Minibinder design against a Mycobacteroides DUF732 domain-containing protein

The binder covers a mostly helical surface of the DUF732 domain-containing protein from Mycobacteroides, where exposed hydrophobic side chains lie among polar and charged ones.

Target sequence: MGLVTAGVLAVGVACAPPANADPIAEDFVATNGWRICVDLDALPNFNGIKAIQVALAQRGYNQEQRGEIILLSVTDQCQRHIPLLKAYVDSKAPQRQGRAA

Starting binder, 92 residues: LSEEELEELLKYYEKVLEKYKKKFGLSSKVVEEAGKKPDAKGEEESKEKMRKGAKGKEKPSDADLAAIWAIANMAVAARQALKEVREAKAKQ

Structure prediction before any mutation:
């Protein structure tokens, strides 16, 4: 089953990833998603994700855009990293949590 | 991304790179140059240079070379981001 339904919806995002992903994000993912996968293969941990965040921020993407690009790249090209991404999103999604980082 | 977080990230990436350099006998210059070439052409050139420059007993696999290249890029990006944060704070 190629659909990531329960994990994405259960991560606490009020809006599930849209059925129609942003075309700009899809195009970037098609061109650059391989690099995201290479980065996560190199460092399959939060510091690998943070490196990708830094690189995308330097390209001018805001926080929401960066999250979508990473999610789409992983789900399209390196599904082996879905558990890592879910853990990262869980660590970031509850801004009101205000406890351990 | 705070200045403190970037400092910790940079230290971490450099620590991982040191383990690779020691394991495969790679010079710091070859790895540093790899980090400055983030595009696909740079990846191929960097991997070949590192493969030829690996003087350790263990031969790096293609996956090892890709990882070193990627982490070297991460360190360069983190260092640049850290510089920008520090400059912005000094201006404010």
């Amino acid at each position: 089953m190629g659909l990531v339904t329960a994990g994405v919806l259960a991560v606490g995002v009020a809006c599930a990833p849209p059925a129609n992903a942003d075309p700009i994000a899809e195009d970037f993912v098609a061109t650059n998603g391989w690099r995201i996968c290479v980065d996560l293969d190199a460092l399959p941990n939060f510091n690998g994700i943070k490196a990708i965040q830094v690189a995308l921020a330097q390209r001018g993407y805001n926080q929401e855009q960066r999250g979508e690009i990473i999610l789409l790249s992983v789900t399209d090209q390196c599904q082996r990293h879905i558990p890592l991404l879910k853990a990262y999103v869980d660590s970031k999604a509850p801004q009101r949590q205000g406890r351990a980082a | 991304l705070s200045e403190e977080e970037l400092e910790e990230l940079l230290k971490y990436y450099e620590k991982v790179l040191e383990k690779y350099k020691k394991k495969f006998g790679l010079s710091s210059k070859v790895v540093e140059e790899a980090g400055k070439k983030p595009d696909a052409k740079g990846e191929e050139e960097s991997k070949e240079k590192m493969r030829k420059g690996a003087k350790g007993k263990e031969k790096p696999s293609d996956a090892d070379l890709a990882a070193i290249w990627a982490i070297a890029n991460m360190a360069v990006a983190a260092r640049q981001a850290l510089k920008e944060v520090r400059e912005a704070k000094a201006k404010q």

The surface runs from target Trp34, Arg35 and Val38, past Ala42 and a loop carrying Leu43 and Asn45, to a helix spanning Asn47 to Gln58. The binder meets it mainly through helices 1 and 4. All structures and outcomes here are computed predictions, untested by experiment. Each mutant is built on and compared with the working design, the best so far.

1. With phenylalanine in place of binder Leu9, predicted binding is greatly weakened relative to the starting design. Leucine, in helix 1, rests against target Asn47 and Lys50, whereas the mutant has no reliable placement. The rigid ring may fit poorly there, and Leu9 stays.

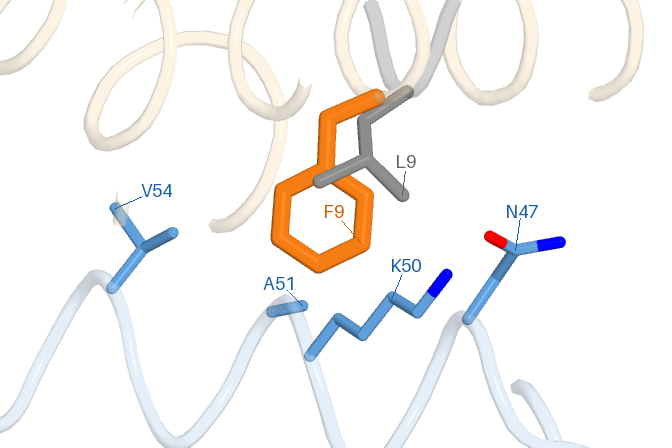
Phenylalanine (orange) in place of binder Leu9 (gray), with target Asn47, Lys50, Ala51 and Val54 (blue). Only one of the repeated predictions is pictured each time, with dashes for its possible hydrogen bonds; the discussion ignores those that don't recur across predictions.

2. With arginine in place of binder Val16 and histidine in place of Ala66, the modelled grip is far looser. Val16 in helix 1 has no consistent target contact, and Ala66 in helix 4 only grazes target Val38. The mutant's binding mode is uncertain, and neither substitution can be blamed alone. Both are dropped.

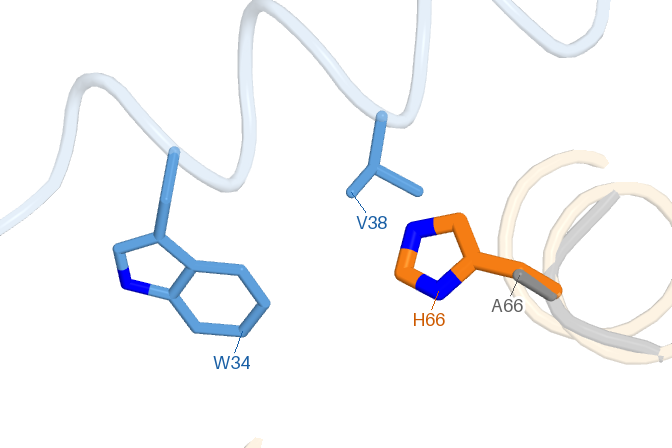
Histidine in place of binder Ala66, overlaid on the earlier pose, with target Trp34 and Val38.

3. Valine in place of binder Ala70 gives much weaker predicted binding than the working design. This helix 4 alanine lightly touches target Val38, Asp39 and Ala42, and no dependable complex emerges with valine. Light contact may mean a tight space with no room for a branched side chain, so alanine stays.

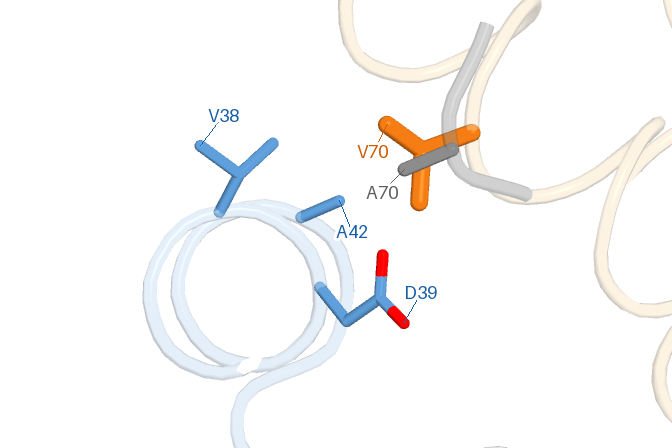
Valine in place of binder Ala70, with target Val38, Asp39 and Ala42.

4. For tyrosine in place of binder Leu9, the computed verdict is strongly unfavorable. Leucine's packing against target Asn47 and Lys50 again gives way to an uncertain arrangement. A hydroxyl that could pair with these polar neighbors apparently does not make a ring acceptable.

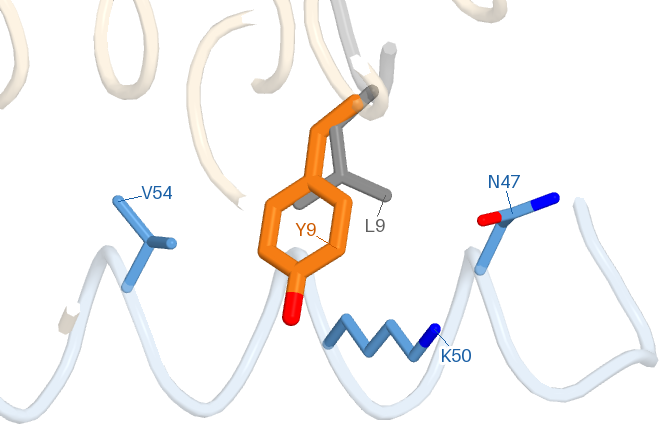
Tyrosine in place of binder Leu9, with target Asn47, Lys50 and Val54.

5. With methionine in place of binder Glu43, predicted binding improves. The glutamate in helix 3 hardly reaches target Trp34, while methionine packs against it. A flexible, nonpolar side chain probably suits the indole ring better than a carboxylate that prefers water. Met43 joins the working design.

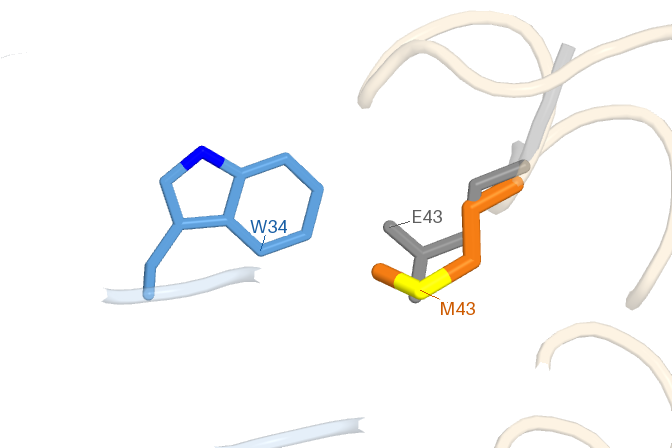
Methionine in place of binder Glu43, with target Trp34.

6. With glutamate in place of binder Tyr12 and tyrosine in place of Ala67, the expected grip is looser. Tyr12, in helix 1, lies against target Leu43 and Asn47 and hydrogen-bonds to Asn45; glutamate merely brushes Asn47. In helix 4, Tyr67 keeps alanine's contact with target Ala42 and adds Asp41, but binder Ile71 loses target Leu43. The substitutions' effects cannot be separated, and neither is kept.

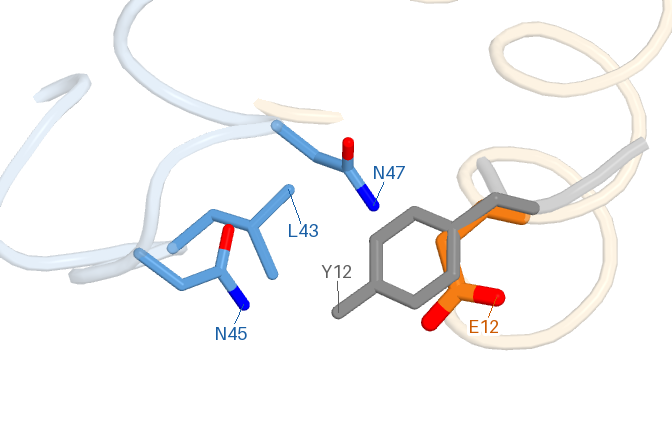
Glutamate in place of binder Tyr12, with target Leu43, Asn45 and Asn47.

7. Methionine in place of binder Leu1, with leucine in place of Met50, gives stronger predicted binding. At the binder's N-terminus, Met1 settles against target Val54, which leucine only skimmed. Binder position 50, in helix 3, has no stable target contact before or after, so any effect there is presumably internal. Neither substitution earns the credit alone, and both are carried forward.

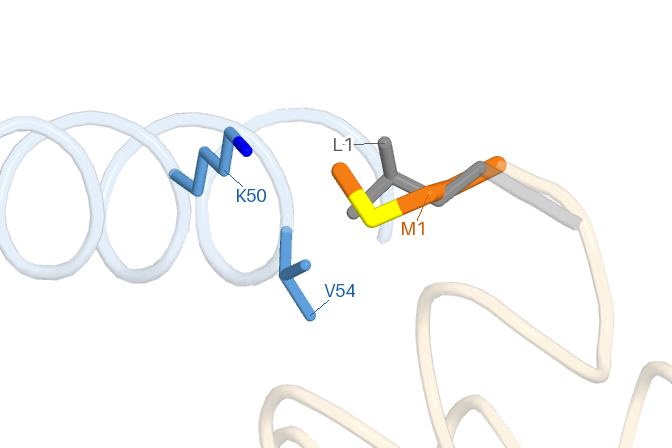
Methionine in place of binder Leu1, with target Lys50 and Val54.

8. For arginine in place of binder Leu9, the predicted verdict is strongly unfavorable. Leucine packs against target Asn47 and Lys50, but the mutant cannot be placed with confidence. Arginine's length, or its positive charge beside Lys50, may be responsible. Leucine remains.

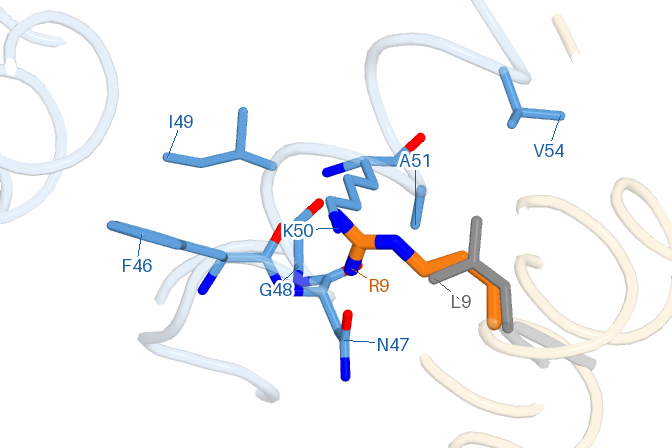
Arginine in place of binder Leu9, overlaid on the earlier pose, with target residues including Asn47, Lys50 and Ala51.

9. With glutamate in place of binder Met1, predicted binding is essentially unchanged. Packing against target Val54 fades to slight contact with Gln53 and Val54. Met1 stays, though its packing appears dispensable and may not explain the gain in mutant 7.

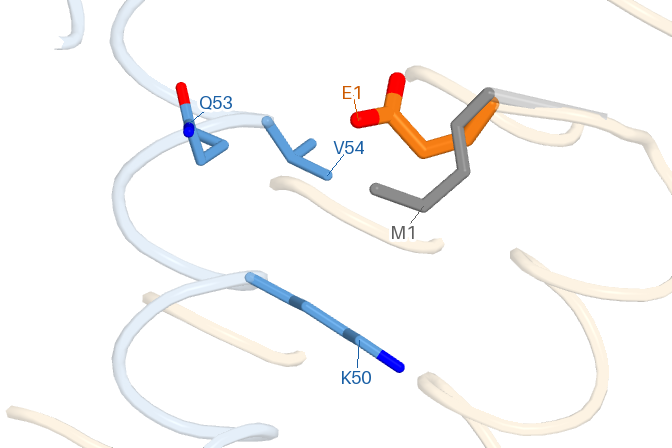
Glutamate in place of binder Met1, with target Lys50, Gln53 and Val54.

10. With tyrosines in place of binder Ala70 and Ile71, the modelled grip is far looser. Ala70 sits just within reach of target Arg35, Val38, Asp39 and Ala42, while Ile71 rests on Ala42 and Leu43. The mutant has no trustworthy pose and is set aside. Either ring could crowd helix 4 off the surface.

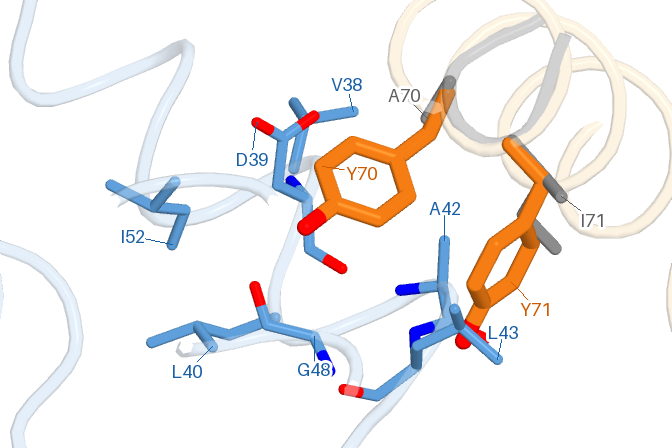
Tyrosines in place of binder Ala70 and Ile71, overlaid on the earlier pose, with target residues including Val38, Asp39, Ala42 and Leu43.

11. Serine in place of binder Ala81 leaves predicted binding on par with the working design. Alanine, in helix 4, grazes target Val54 and Gln58, and serine forms a hydrogen bond to Gln58. That bond may only repay the cost of taking both groups out of water. Ala81 is retained.

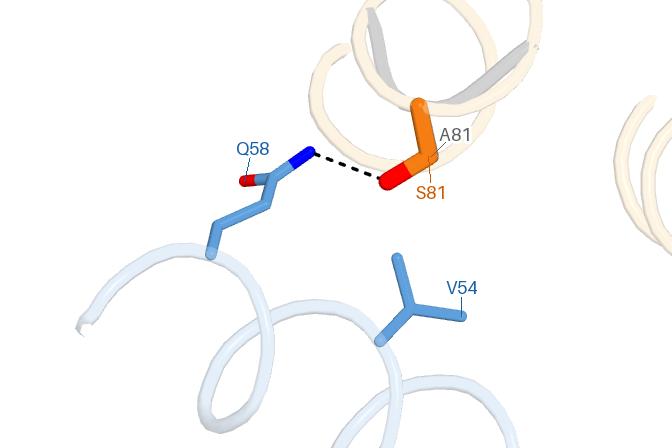
Serine in place of binder Ala81, with target Val54 and Gln58.

12. For serine in place of binder Ala77, the computed verdict is neutral. This helix 4 position holds a backbone hydrogen bond with target Gln58 in both designs, so the added hydroxyl seems to contribute little. Alanine stays.

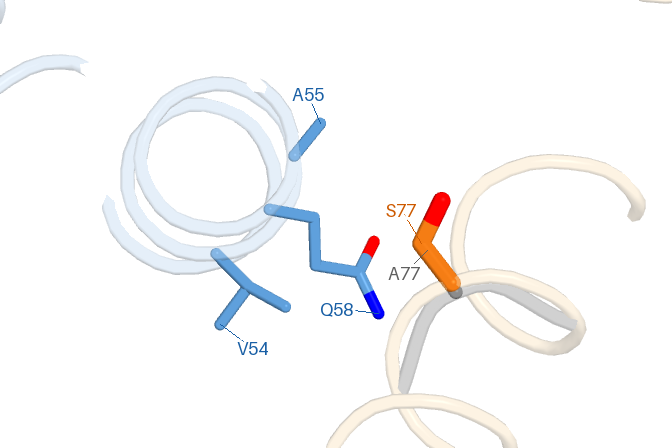
Serine in place of binder Ala77, with target Val54, Ala55 and Gln58.

13. With methionine in place of binder Tyr12 and threonine in place of Ala81, predicted binding is greatly weakened. Met12 gives up tyrosine's contacts with target Leu43 and Asn45 and scarcely meets Asn47, while binder Ile71 again loses Leu43. Thr81 gains a hydrogen bond to target Gln58. The losses at the loop may matter, but so may threonine's branching. Both substitutions are dropped.

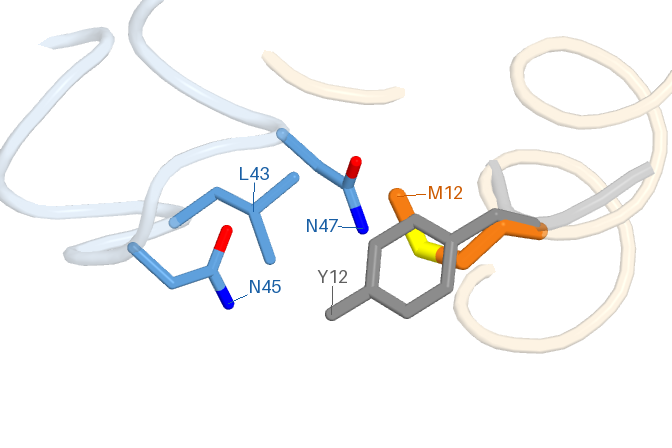
Methionine in place of binder Tyr12, with target Leu43, Asn45 and Asn47.

14. With tryptophan in place of binder Ala70, the expected grip is far looser. Alanine's close approach to target Arg35, Val38, Asp39 and Ala42 gives way to an unresolved binding mode. As with valine, lack of room is the likely cause, and alanine remains.

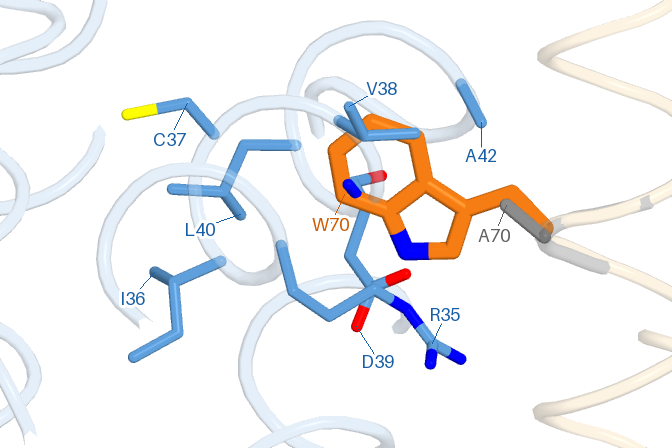
Tryptophan in place of binder Ala70, overlaid on the earlier pose, with target residues including Arg35, Val38, Asp39 and Ala42.

15. Glutamate in place of binder Tyr12, with leucine in place of Tyr13, leaves predicted binding level with the working design. Both tyrosines' packing and hydrogen bonds disappear: Glu12 only brushes target Asn47, and Leu13 skims Leu43 and Ala51. Binder Met1, Ile71 and Ala77 also lose their respective contacts with target Val54, Leu43 and Gln58. However, binder Leu6, Leu9 and Ala77 gain packing against target Val54, Ala51 and Ala55, respectively. This shift may compensate, suggesting that Tyr12's importance depends on its neighbors. The pair is not adopted.

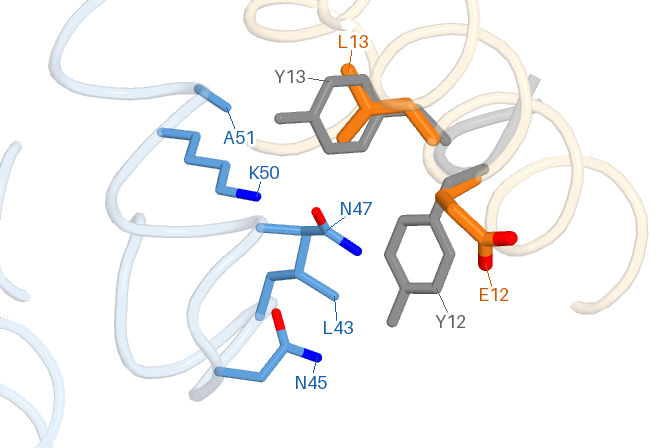
Glutamate and leucine in place of binder Tyr12 and Tyr13, with target Leu43, Asn45, Asn47, Lys50 and Ala51.

16. For glutamine in place of binder Met1, the predicted verdict is neutral. Glutamine is similar in length and lies against target Val54 as methionine does. The terminus appears to tolerate polar side chains, and Met1 is kept.

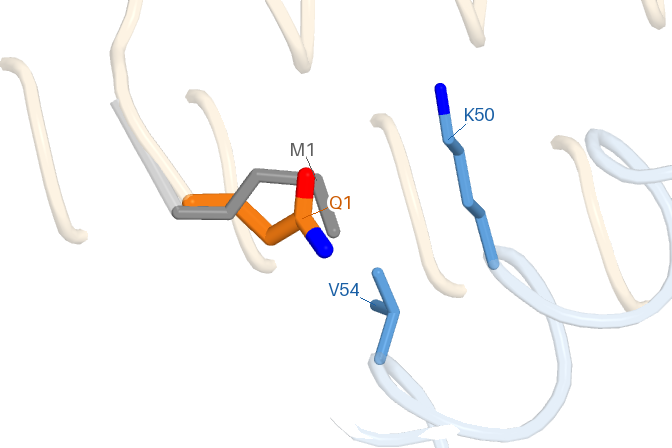
Glutamine in place of binder Met1, with target Lys50 and Val54.

17. With tyrosine in place of binder Ile71, computed binding is greatly weakened. Isoleucine fits against target Ala42 and Leu43, whereas the mutant finds no convincing position. This substitution is thus damaging even with Ala70 intact, probably through its bulk. Ile71 stays.

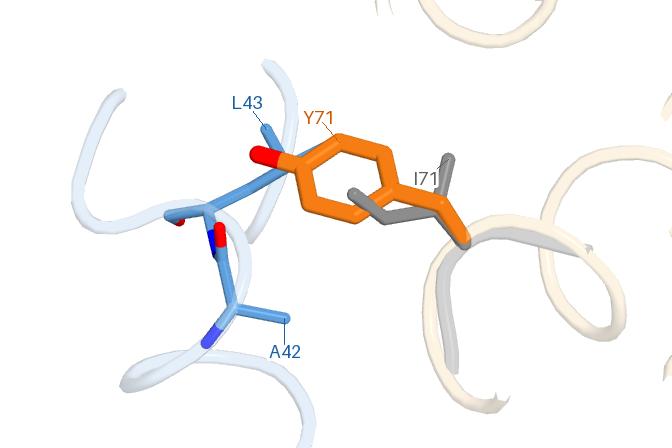
Tyrosine in place of binder Ile71, overlaid on the earlier pose, with target Ala42 and Leu43.

18. With threonine in place of binder Ser46 and glutamate in place of Gln80, the modelled grip is about as tight as before. Position 46, in helix 3, makes no lasting target contact in either form, and position 80, in helix 4, stays at the fringe of target Gln58. Neither substitution is carried forward.

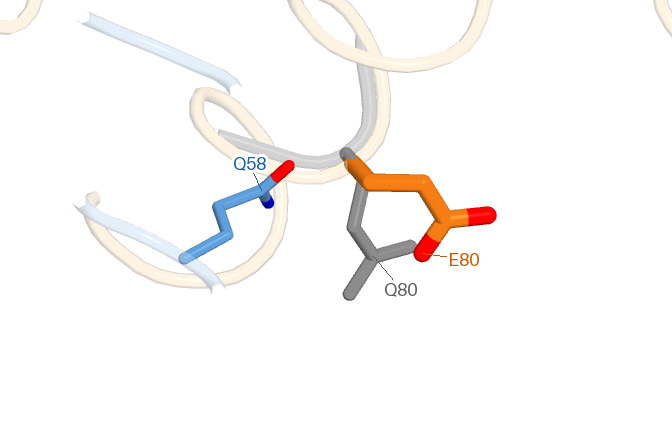
Glutamate in place of binder Gln80, with target Gln58.

19. Phenylalanine in place of binder Tyr13 leaves predicted binding on par with the working design. The ring still covers target Leu43 and Ala51, but loses its packing against Asn47 and the hydrogen bonds to the backbone of Asn47 and Ala51. The hydroxyl therefore seems to add little, although Tyr13 is retained.

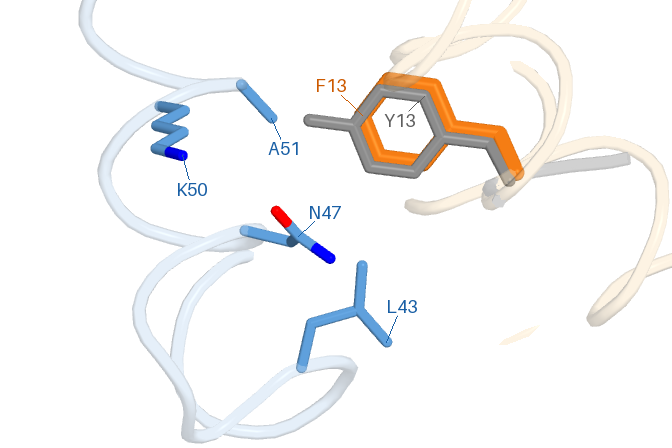
Phenylalanine in place of binder Tyr13, with target Leu43, Asn47, Lys50 and Ala51.

The best design overall is mutant 7, which carries methionine in place of Leu1, methionine in place of Glu43 and leucine in place of Met50. It is predicted to bind far better than the starting design, and its interface is modelled with confidence.

Final sequence: MSEEELEELLKYYEKVLEKYKKKFGLSSKVVEEAGKKPDAKGMEESKEKLRKGAKGKEKPSDADLAAIWAIANMAVAARQALKEVREAKAKQ

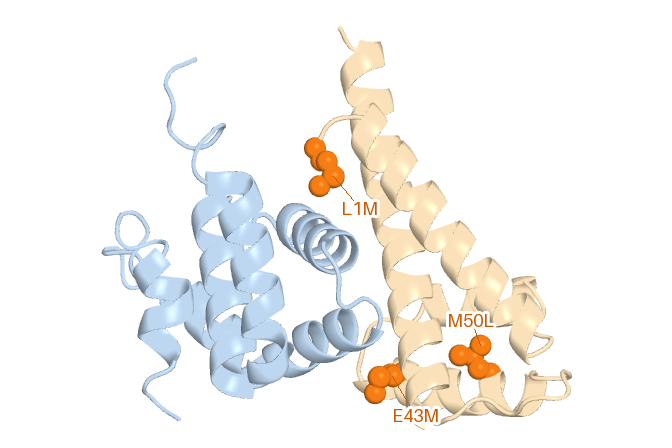
The final complex, with the target in pale blue, the binder in pale orange and the substituted side chains as orange spheres.

The predictions favor a binder that covers this target's hydrophobic side chains while staying compact at the center of the interface. That means leucine at binder position 9 against target Asn47 and Lys50, alanine at 70 facing Val38, Asp39 and Ala42, and isoleucine at 71 against Ala42 and Leu43. A nonpolar methionine at binder position 43, against target Trp34, is the only gain traced to a single substitution. Binder Trp69 packs against target Trp34, Arg35 and Val38, and binder Met74 against Asp39, Leu43 and Ala51, but neither is varied here.

Near the target loop, the predictions support keeping binder Tyr12 and an aromatic ring at position 13, although changing both together can give a comparable fit. Binder position 1 accepts polar or charged residues, and positions 77 and 81 accept serine, with no expected reward for an extra hydrogen bond to target Gln58. The choices most clearly disfavored are aromatics or arginine at binder position 9, side chains of valine's size or larger at 70, and tyrosine at 71.